# Side-chain replacements in a nanobody against a RelE/ParE family toxin

The target was a type II toxin-antitoxin system RelE/ParE family toxin from Alphaproteobacteria: MKPYRVRYRPQAEADLDAIHDWLANVASTSRADAYVDQIIAHCDSFADLPHRGTMRDDLAPGLRTTPWRKRLTIGFRVFEEVREVAVVFIAWRGRNIDDIAELD

The starting nanobody, numbered sequentially like the target, was: DVQLVESGGGLVNPGGSLRLSCAASGRAFEESTMGWFRQAPGKEREFVVAINSKEFIVDAVSLEGRFTISRDNAKNTVYLQINSLRPEDTAVYYCASDPKSGYFGLSLEELYDYWGQGTLVTVSS

Co-folded model of the target and the binder:
């Protein structure tokens, strides 16, 4: 069985950039880098368990969402024929310094 | 200085496949971000797909996963596999490079300092 591959849509890239910019401004570039690395590592893990999360066809056809660290919602789709996971967006509902503290 | 040479373009039938190659020379390829863009006749150049040094991949939502990027650091080459070709995929395809690896801006033309001359892909009707 082939593993899934994880890919990011430009909106998800822009979401990561916005998260990084905010954290770099309110904390440090080093903390922002570490947090973004953890988000990417988590999303990359979808390759192993791609059918996780909640189906949200009410928002968009084929969309799945999963929470991470209280304040993030990651939206993604699974394409079975090509065995890909597309990360569509990373919704961050706050500018909470506590998310930085969870980088341990 | 980085030099980029694309190859593999040509005339194909709808539903067919092509593999484009982009050979890079000069700076250390394995540290770079590589991107593919395309420009159809009469249109602005648009982002297709990019890959950074850590295999982080960003692709355009409008292409429905039909475009697959890969890199071979031993050959200093990035590839673009194009499947299920459609007439609207007819364009000049450009390889682009940013010598610094990162996670941001991969879809933006202004990230890339180095560009190839392009290779023409024509999908017949």
């Amino acid at each position: 069985m082939k593993p899934y591959r994880v890919r990011y849509r430009p909106q998800a890239e822009a979401d990561l950039d916005a998260i990084h910019d905010w954290l770099a401004n309110v904390a440090s570039t080093s903390r922002a880098d570490a947090y973004v690395d953890q988000i990417i590592a988590h999303c990359d893990s979808f390759a192993d368990l791609p059918h996780r999360g909640t189906m949200r066809d009410d928002l968009a056809p084929g969309l799945r969402t999963t929470p991470w660290r209280k304040r993030l919602t990651i939206g993604f789709r699974v394409f079975e024929e090509v065995r890909e996971v597309a990360v569509v967006f990373i919704a961050w509902r706050g500018r909470n310094i506590d998310d930085i503290a969870e980088l341990d | 200085d980085v030099q980029l040479v694309e190859s593999g373009g040509g005339l194909v039938n709808p539903g067919g496949s092509l593999r484009l190659s982009c050979a890079a020379s000069g700076r250390a390829f394995e540290e770079s971000t590589m991107g593919w863009f395309r420009q159809a006749p009469g249109k602005e150049r648009e982002f297709v797909v990019a890959i950074n040094s850590k295999e982080f991949i960003v692709d355009a939502v409008s292409l429905e996963g039909r475009f697959t990027i890969s890199r071979d650091n031993a050959k200093n080459t990035v590839y673009l596999q194009i499947n299920s070709l459609r007439p609207e995929d007819t364009a000049v395809y450009y390889c682009a490079s940013d010598p610094k690896s990162g996670y941001f801006g991969l879809s933006l033309e202004e990230l890339y300092d180095y560009w190839g001359q392009g290779t023409l892909v024509t999908v017949s009707s």

All structures and outcomes below were computed predictions rather than experimental measurements.

## 1. D59E/F104S

As a variant of the starting design, the first running best, D59E/F104S was predicted to bind far more weakly. It had no reliable pose. Binder F104, in CDR3, had packed against target helix residues L16, D17, H20 and V36, a surface serine is probably too small to cover. Glutamate preserved the charge of CDR2 residue D59, which had paired with target R7 and R9.

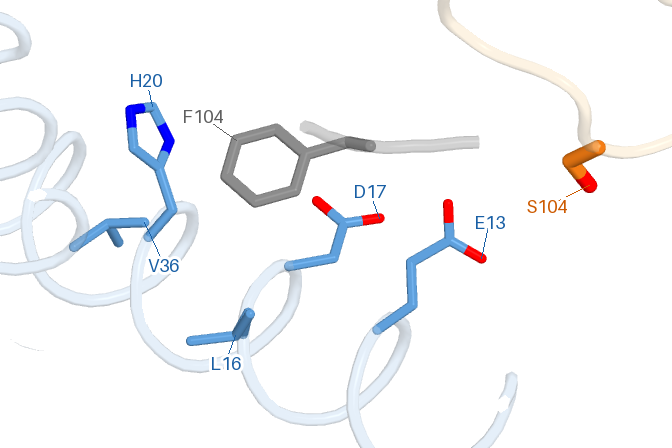
F104S laid onto the earlier pose near target L16, D17, H20 and V36, with the old side chain gray, the new one orange and target residues blue. Here and below, any dashes link polar atoms that lie close in one sampled model; the discussion ignores those that don't recur across predictions.

## 2. F56L/V58R/D59Y

Versus the running best, F56L/V58R/D59Y was predicted to be much the weaker binder. No dependable pose emerged. In CDR2, F56 had packed against target Y8, L16 and I40, and V58 against Y8, P10 and E13. Arginine may have crowded the valine's site, while tyrosine removed the charge behind the salt bridges at position 59.

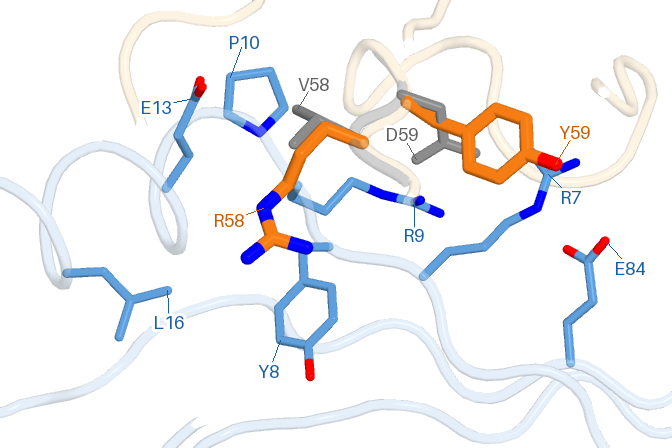
V58R/D59Y laid onto the earlier pose near target R7, Y8, R9, P10 and E13.

## 3. V58P/D59R/S107N

The computed affinity of V58P/D59R/S107N was far below that of the running best. Its placement was uncertain. Arginine would face target R7 and R9 with like charge, and proline could distort the CDR2 backbone that hydrogen-bonded to target Y8. Asparagine displaced a CDR3 serine that had touched target P10 and hydrogen-bonded to E13.

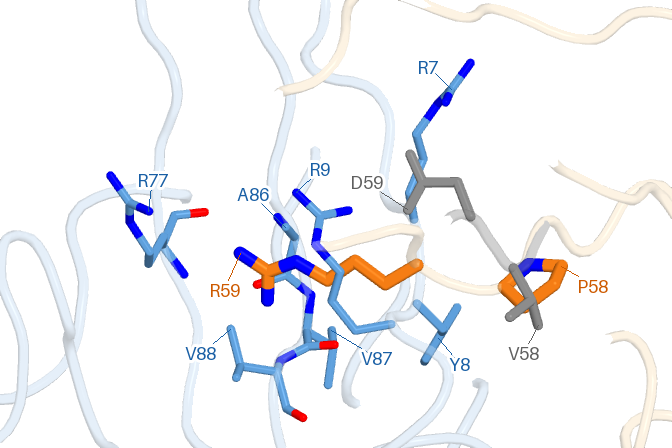
V58P/D59R laid onto the earlier pose near target R7, Y8 and R9.

## 4. F56L/Y103T/G105P

As a variant of the running best, F56L/Y103T/G105P was a weaker binder in the prediction. It lacked a trustworthy pose. Both aromatic rings contacting target I40 were removed, and proline may have disturbed the CDR3 backbone where G105 had hydrogen-bonded to target E13.

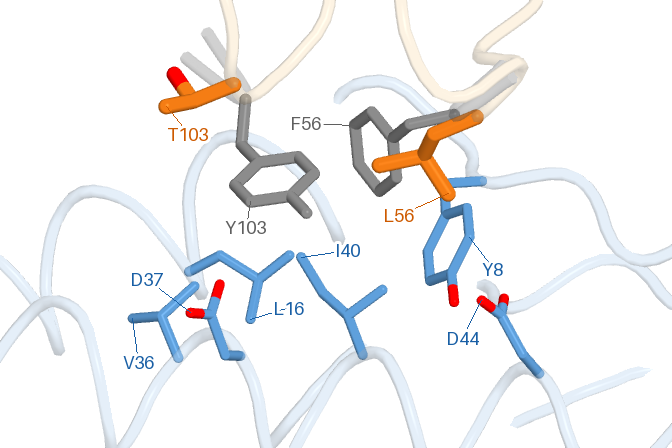
F56L/Y103T laid onto the earlier pose near target Y8, L16 and I40.

## 5. D59Y/F104S/S107N

Against the running best, D59Y/F104S/S107N was expected to bind much less tightly. It could not be placed reliably. The replacements removed the acid facing target R7 and R9, the ring against L16 and V36, and the hydroxyl beside E13; their separate costs were unresolved.

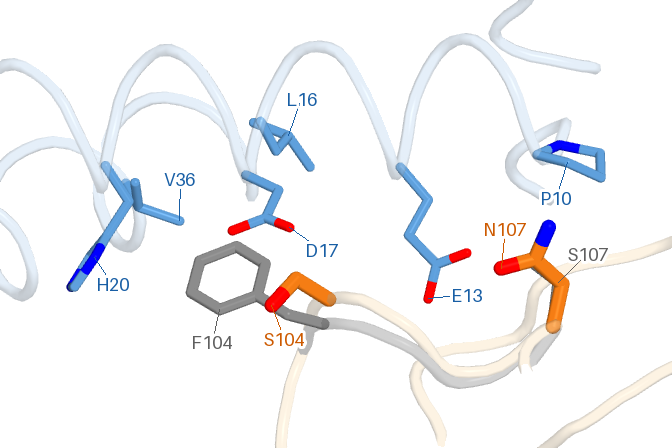
F104S/S107N laid onto the earlier pose near target P10, E13, L16 and H20.

## 6. K54R/E55R/D59E

The predicted affinity of K54R/E55R/D59E exceeded that of the running best, which it replaced. Binder E59 kept the salt bridge to target R7 and the backbone bond to Y8, but lost the bridge to R9 and approached the like-charged E84. Of two CDR2 positions previously without steady contacts, R54 now grazed target D37 and R55 stayed free. Framework T68 gained a hydrogen bond to target R5. These mixed changes left the gain unassigned, but tolerance of glutamate here pointed to F104S as the likelier problem in step 1.

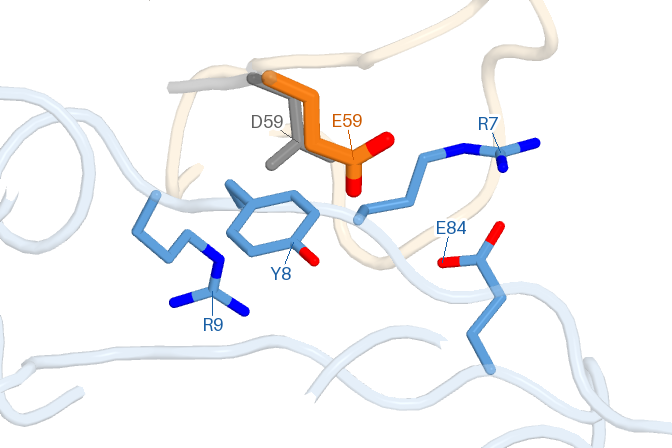
D59E beside target R7, Y8, R9 and E84.

## 7. I57Y/F104Y

As a variant of the running best, I57Y/F104Y was modelled as a far weaker binder. The pose shifted. Binder I57 had packed against target R7 and shared a backbone hydrogen bond with Y8, whereas Y57 merely brushed R5. Y104 left the phenylalanine's site for target P10, E13 and A14, with a backbone bond to D17. Binder E59 also lost its bond to target Y8, and a new salt bridge from R54 to target D37 evidently did not compensate.

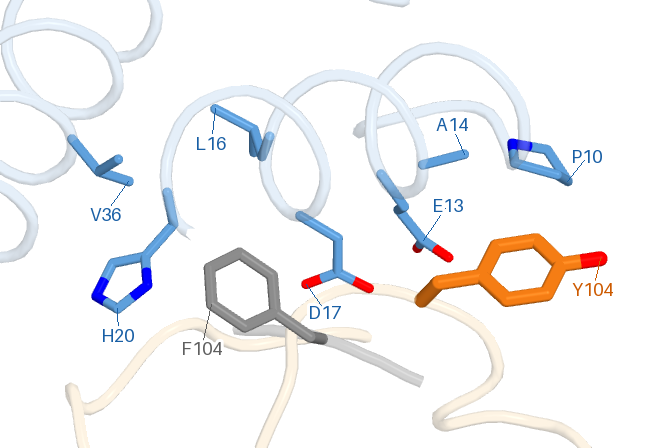
F104Y with target P10, E13, A14, L16, D17, H20 and V36.

## 8. Y103D/F104L/S107F

Versus the running best, Y103D/F104L/S107F was predicted to bind far more weakly. No reliable pose resulted. Aspartate would set a charge beside the nonpolar target I40, leucine offered less surface than F104, and phenylalanine could not reproduce the serine's side-chain hydrogen bond to target E13.

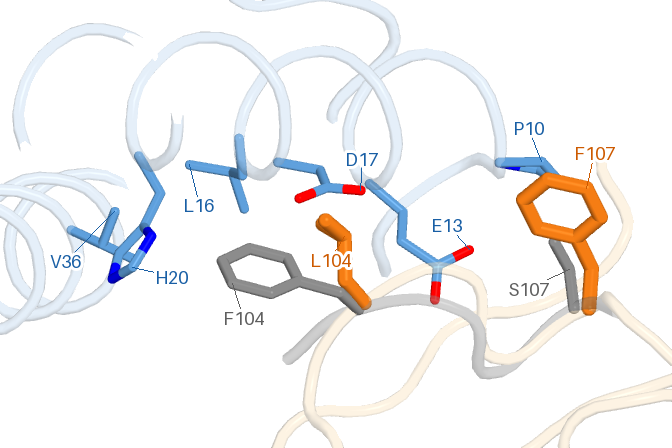
F104L/S107F laid onto the earlier pose near target P10, E13, L16 and H20.

## 9. E59D/D98R/L108K

The modelled affinity of E59D/D98R/L108K was higher, and it became the running best. The restored aspartate bridged both target R7 and R9, although it remained near E84, and framework F67 regained a backbone bond to target R7. CDR3 positions 98 and 108 had no steady contacts before or after. The shorter acid plausibly fitted the arginine pair better, but its contribution was not isolated.

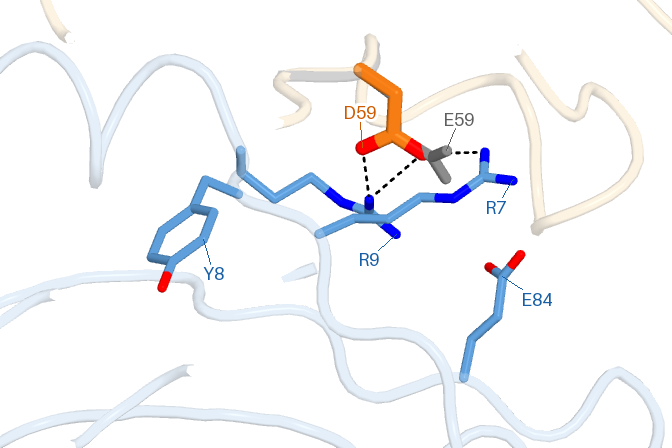
E59D beside target R7, Y8, R9 and E84.

## 10. I57L/D59P/Y103N

As a variant of the running best, I57L/D59P/Y103N was expected to be a much weaker binder. Its pose was unreliable. Proline lacks both the charge and the backbone NH of D59, so it probably disrupted pairing with target R7, Y8 and R9. Leucine reshaped the side chain against target R7, and asparagine removed a ring from I40.

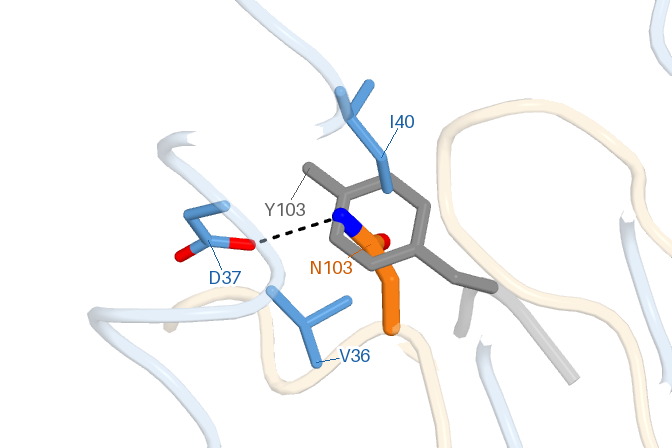
Y103N near target V36, D37 and I40.

## 11. F56L/I57T/F104Q

Beside the running best, F56L/I57T/F104Q was the weaker binder by prediction. In a shifted pose, binder L56 still packed against target Y8 and I40, but T57 held no steady contact and V58 lost its packing. Q104 lay against target E13, A14 and D17, away from L16, H20 and V36. New salt bridges, from binder R54 to target D37 and binder D59 to target R5, apparently could not offset these losses.

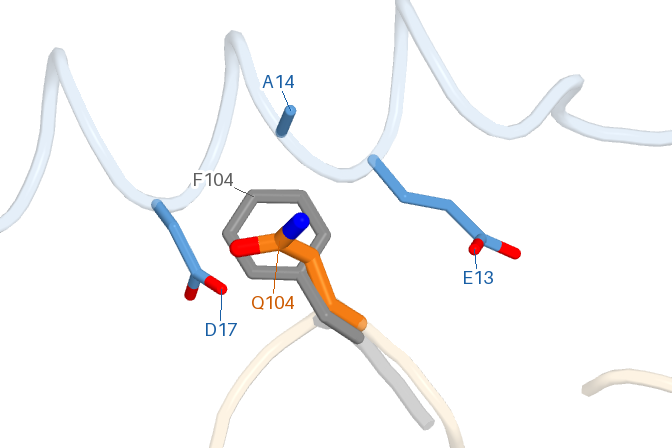
F104Q near target E13, A14 and D17, with the old binder laid onto the new pose.

## 12. S53A/L111S

The computed affinity of S53A/L111S surpassed that of the running best, and both replacements were carried forward. Neither CDR2 position 53 nor CDR3 position 111 made steady target contact before or after. Binder S107 gained a backbone hydrogen bond to target E13, perhaps through a small loop adjustment, but the contacts did not otherwise explain the gain.

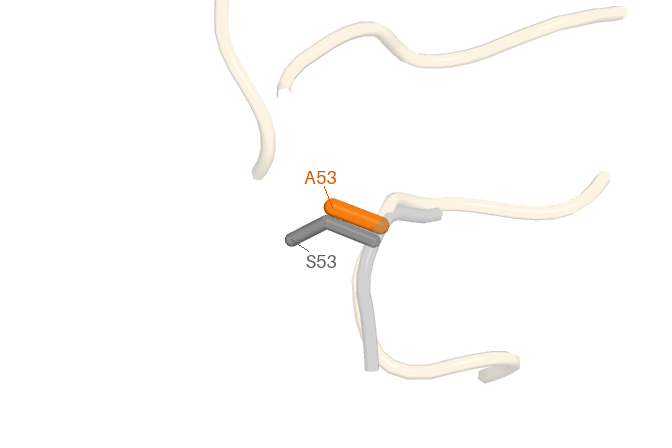
S53A, with no target residue close enough to be drawn.

## 13. F56L/V58D/D59Y

As a variant of the running best, F56L/V58D/D59Y was predicted to be far weaker. It had no dependable pose. Aspartate at 58 would bring like charge toward target E13 in place of nonpolar packing against Y8 and P10. Position 59 again lost its acid, and position 56 its ring.

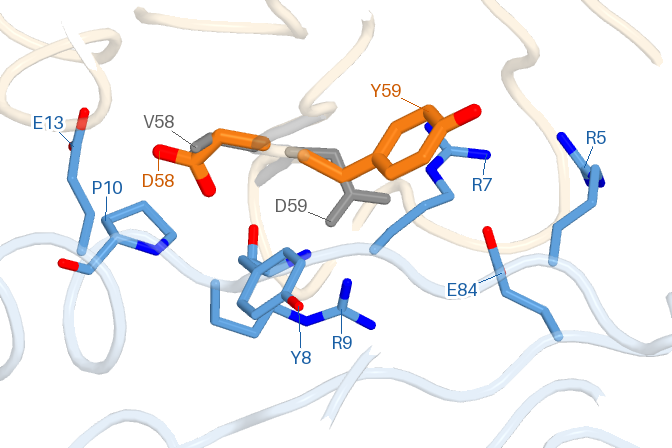
V58D/D59Y laid onto the earlier pose near target R7, Y8, R9, P10 and E13.

## 14. E30S/F56R/K100D

Versus the running best, E30S/F56R/K100D was modelled as much the weaker binder. Binder R56 kept contact with target I40 and formed a salt bridge with D44, but gave up Y8 and L16. Framework F47 also lost target P10. Positions 30 (CDR1) and 100 (CDR3) made no steady contacts in either design, making the lost aromatic packing the likeliest, though unproven, cause.

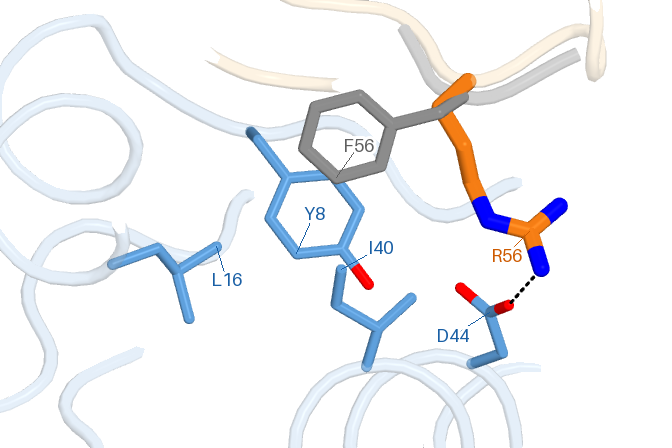
F56R with target Y8, L16, I40 and D44.

## 15. F56L/G105L/S107E

The expected affinity of F56L/G105L/S107E fell far below that of the running best. Its placement was uncertain. Binder G105 and S107 had both hydrogen-bonded to target E13, which glutamate would be expected to repel. Leucine added bulk at 105 and reduced it at 56.

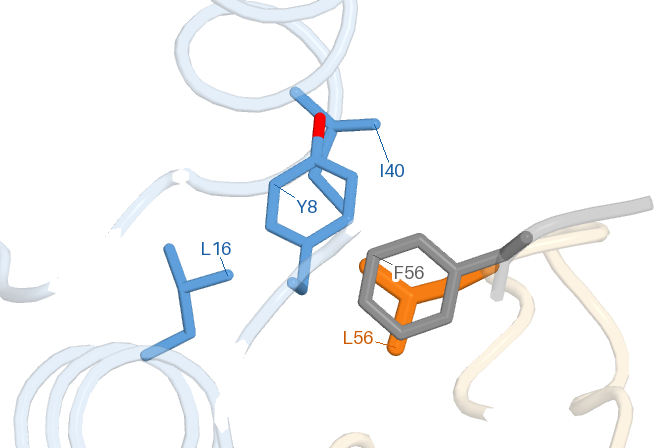
F56L near target Y8, L16 and I40.

## 16. F56P/I57L/V58I

As a variant of the running best, F56P/I57L/V58I was computed to bind much more weakly. No trustworthy pose was found. Proline removed the ring against target Y8, L16 and I40 and may have bent the adjoining backbone away from Y8. The two conservative replacements could not be judged separately.

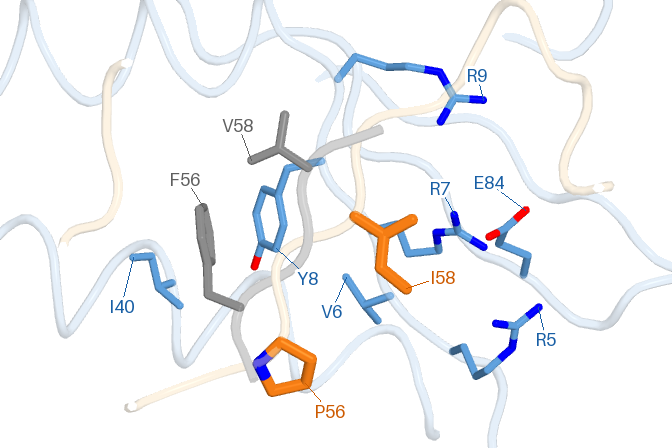
F56P/V58I laid onto the earlier pose near target R7, Y8, R9 and I40.

## 17. Y103F/F104G/G105R

Against the running best, Y103F/F104G/G105R was predicted to be a far weaker binder. G104 only grazed target E13 and D17. Binder F103 kept target I40 and took over L16, D17 and V36, though not H20, while R105 retained the backbone bond to E13. One ring apparently could not do the work of two.

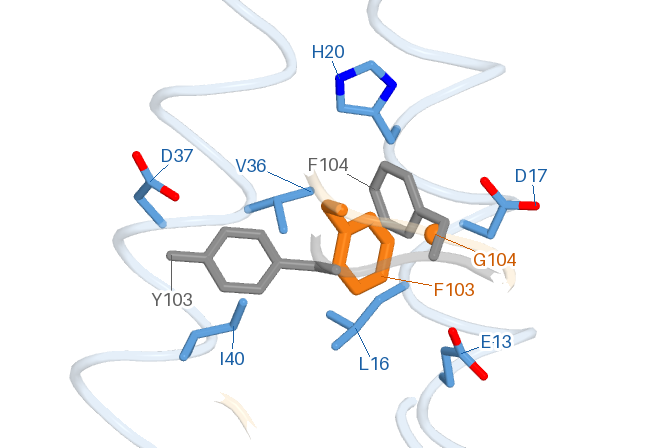
Y103F/F104G with target L16, D17, H20, V36 and I40.

## The final design and the preferences of the target

The best design, from step 12, carried S53A/K54R/E55R/D98R/L108K/L111S and had a confidently modelled interface, with predicted binding far stronger than at the start: DVQLVESGGGLVNPGGSLRLSCAASGRAFEESTMGWFRQAPGKEREFVVAINARRFIVDAVSLEGRFTISRDNAKNTVYLQINSLRPEDTAVYYCASRPKSGYFGLSKEESYDYWGQGTLVTVSS

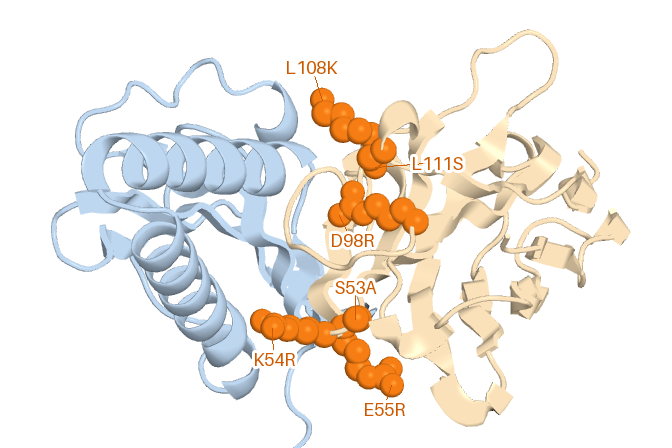
The final complex, with the target pale blue, the binder pale orange and side chains differing from the start as orange spheres.

All six retained replacements lay at positions without steady target contacts. Four added positive charge or conserved it, but no variant isolated their effects.

The predictions favored preserving two binder segments. In CDR2, they favored aromatic F56 against target Y8, L16 and I40, branched nonpolar I57 and V58 along R7 to P10, and an acid at 59, with aspartate reaching both R7 and R9. The backbones of binder 57 and 59 paired with target Y8, supported by nearby framework contacts from F47, V61, F67 and T68. In CDR3, they favored an aromatic at 103 against target I40, phenylalanine at 104 against L16, D17, H20 and V36, and G105, L106 and the small, polar S107 hydrogen-bonding to E13.

Although replacements were always tested in combination, the predictions argued against shrinking F56 or F104 or making them polar, removing the acid at 59, placing acids near target E13, and introducing proline into either segment.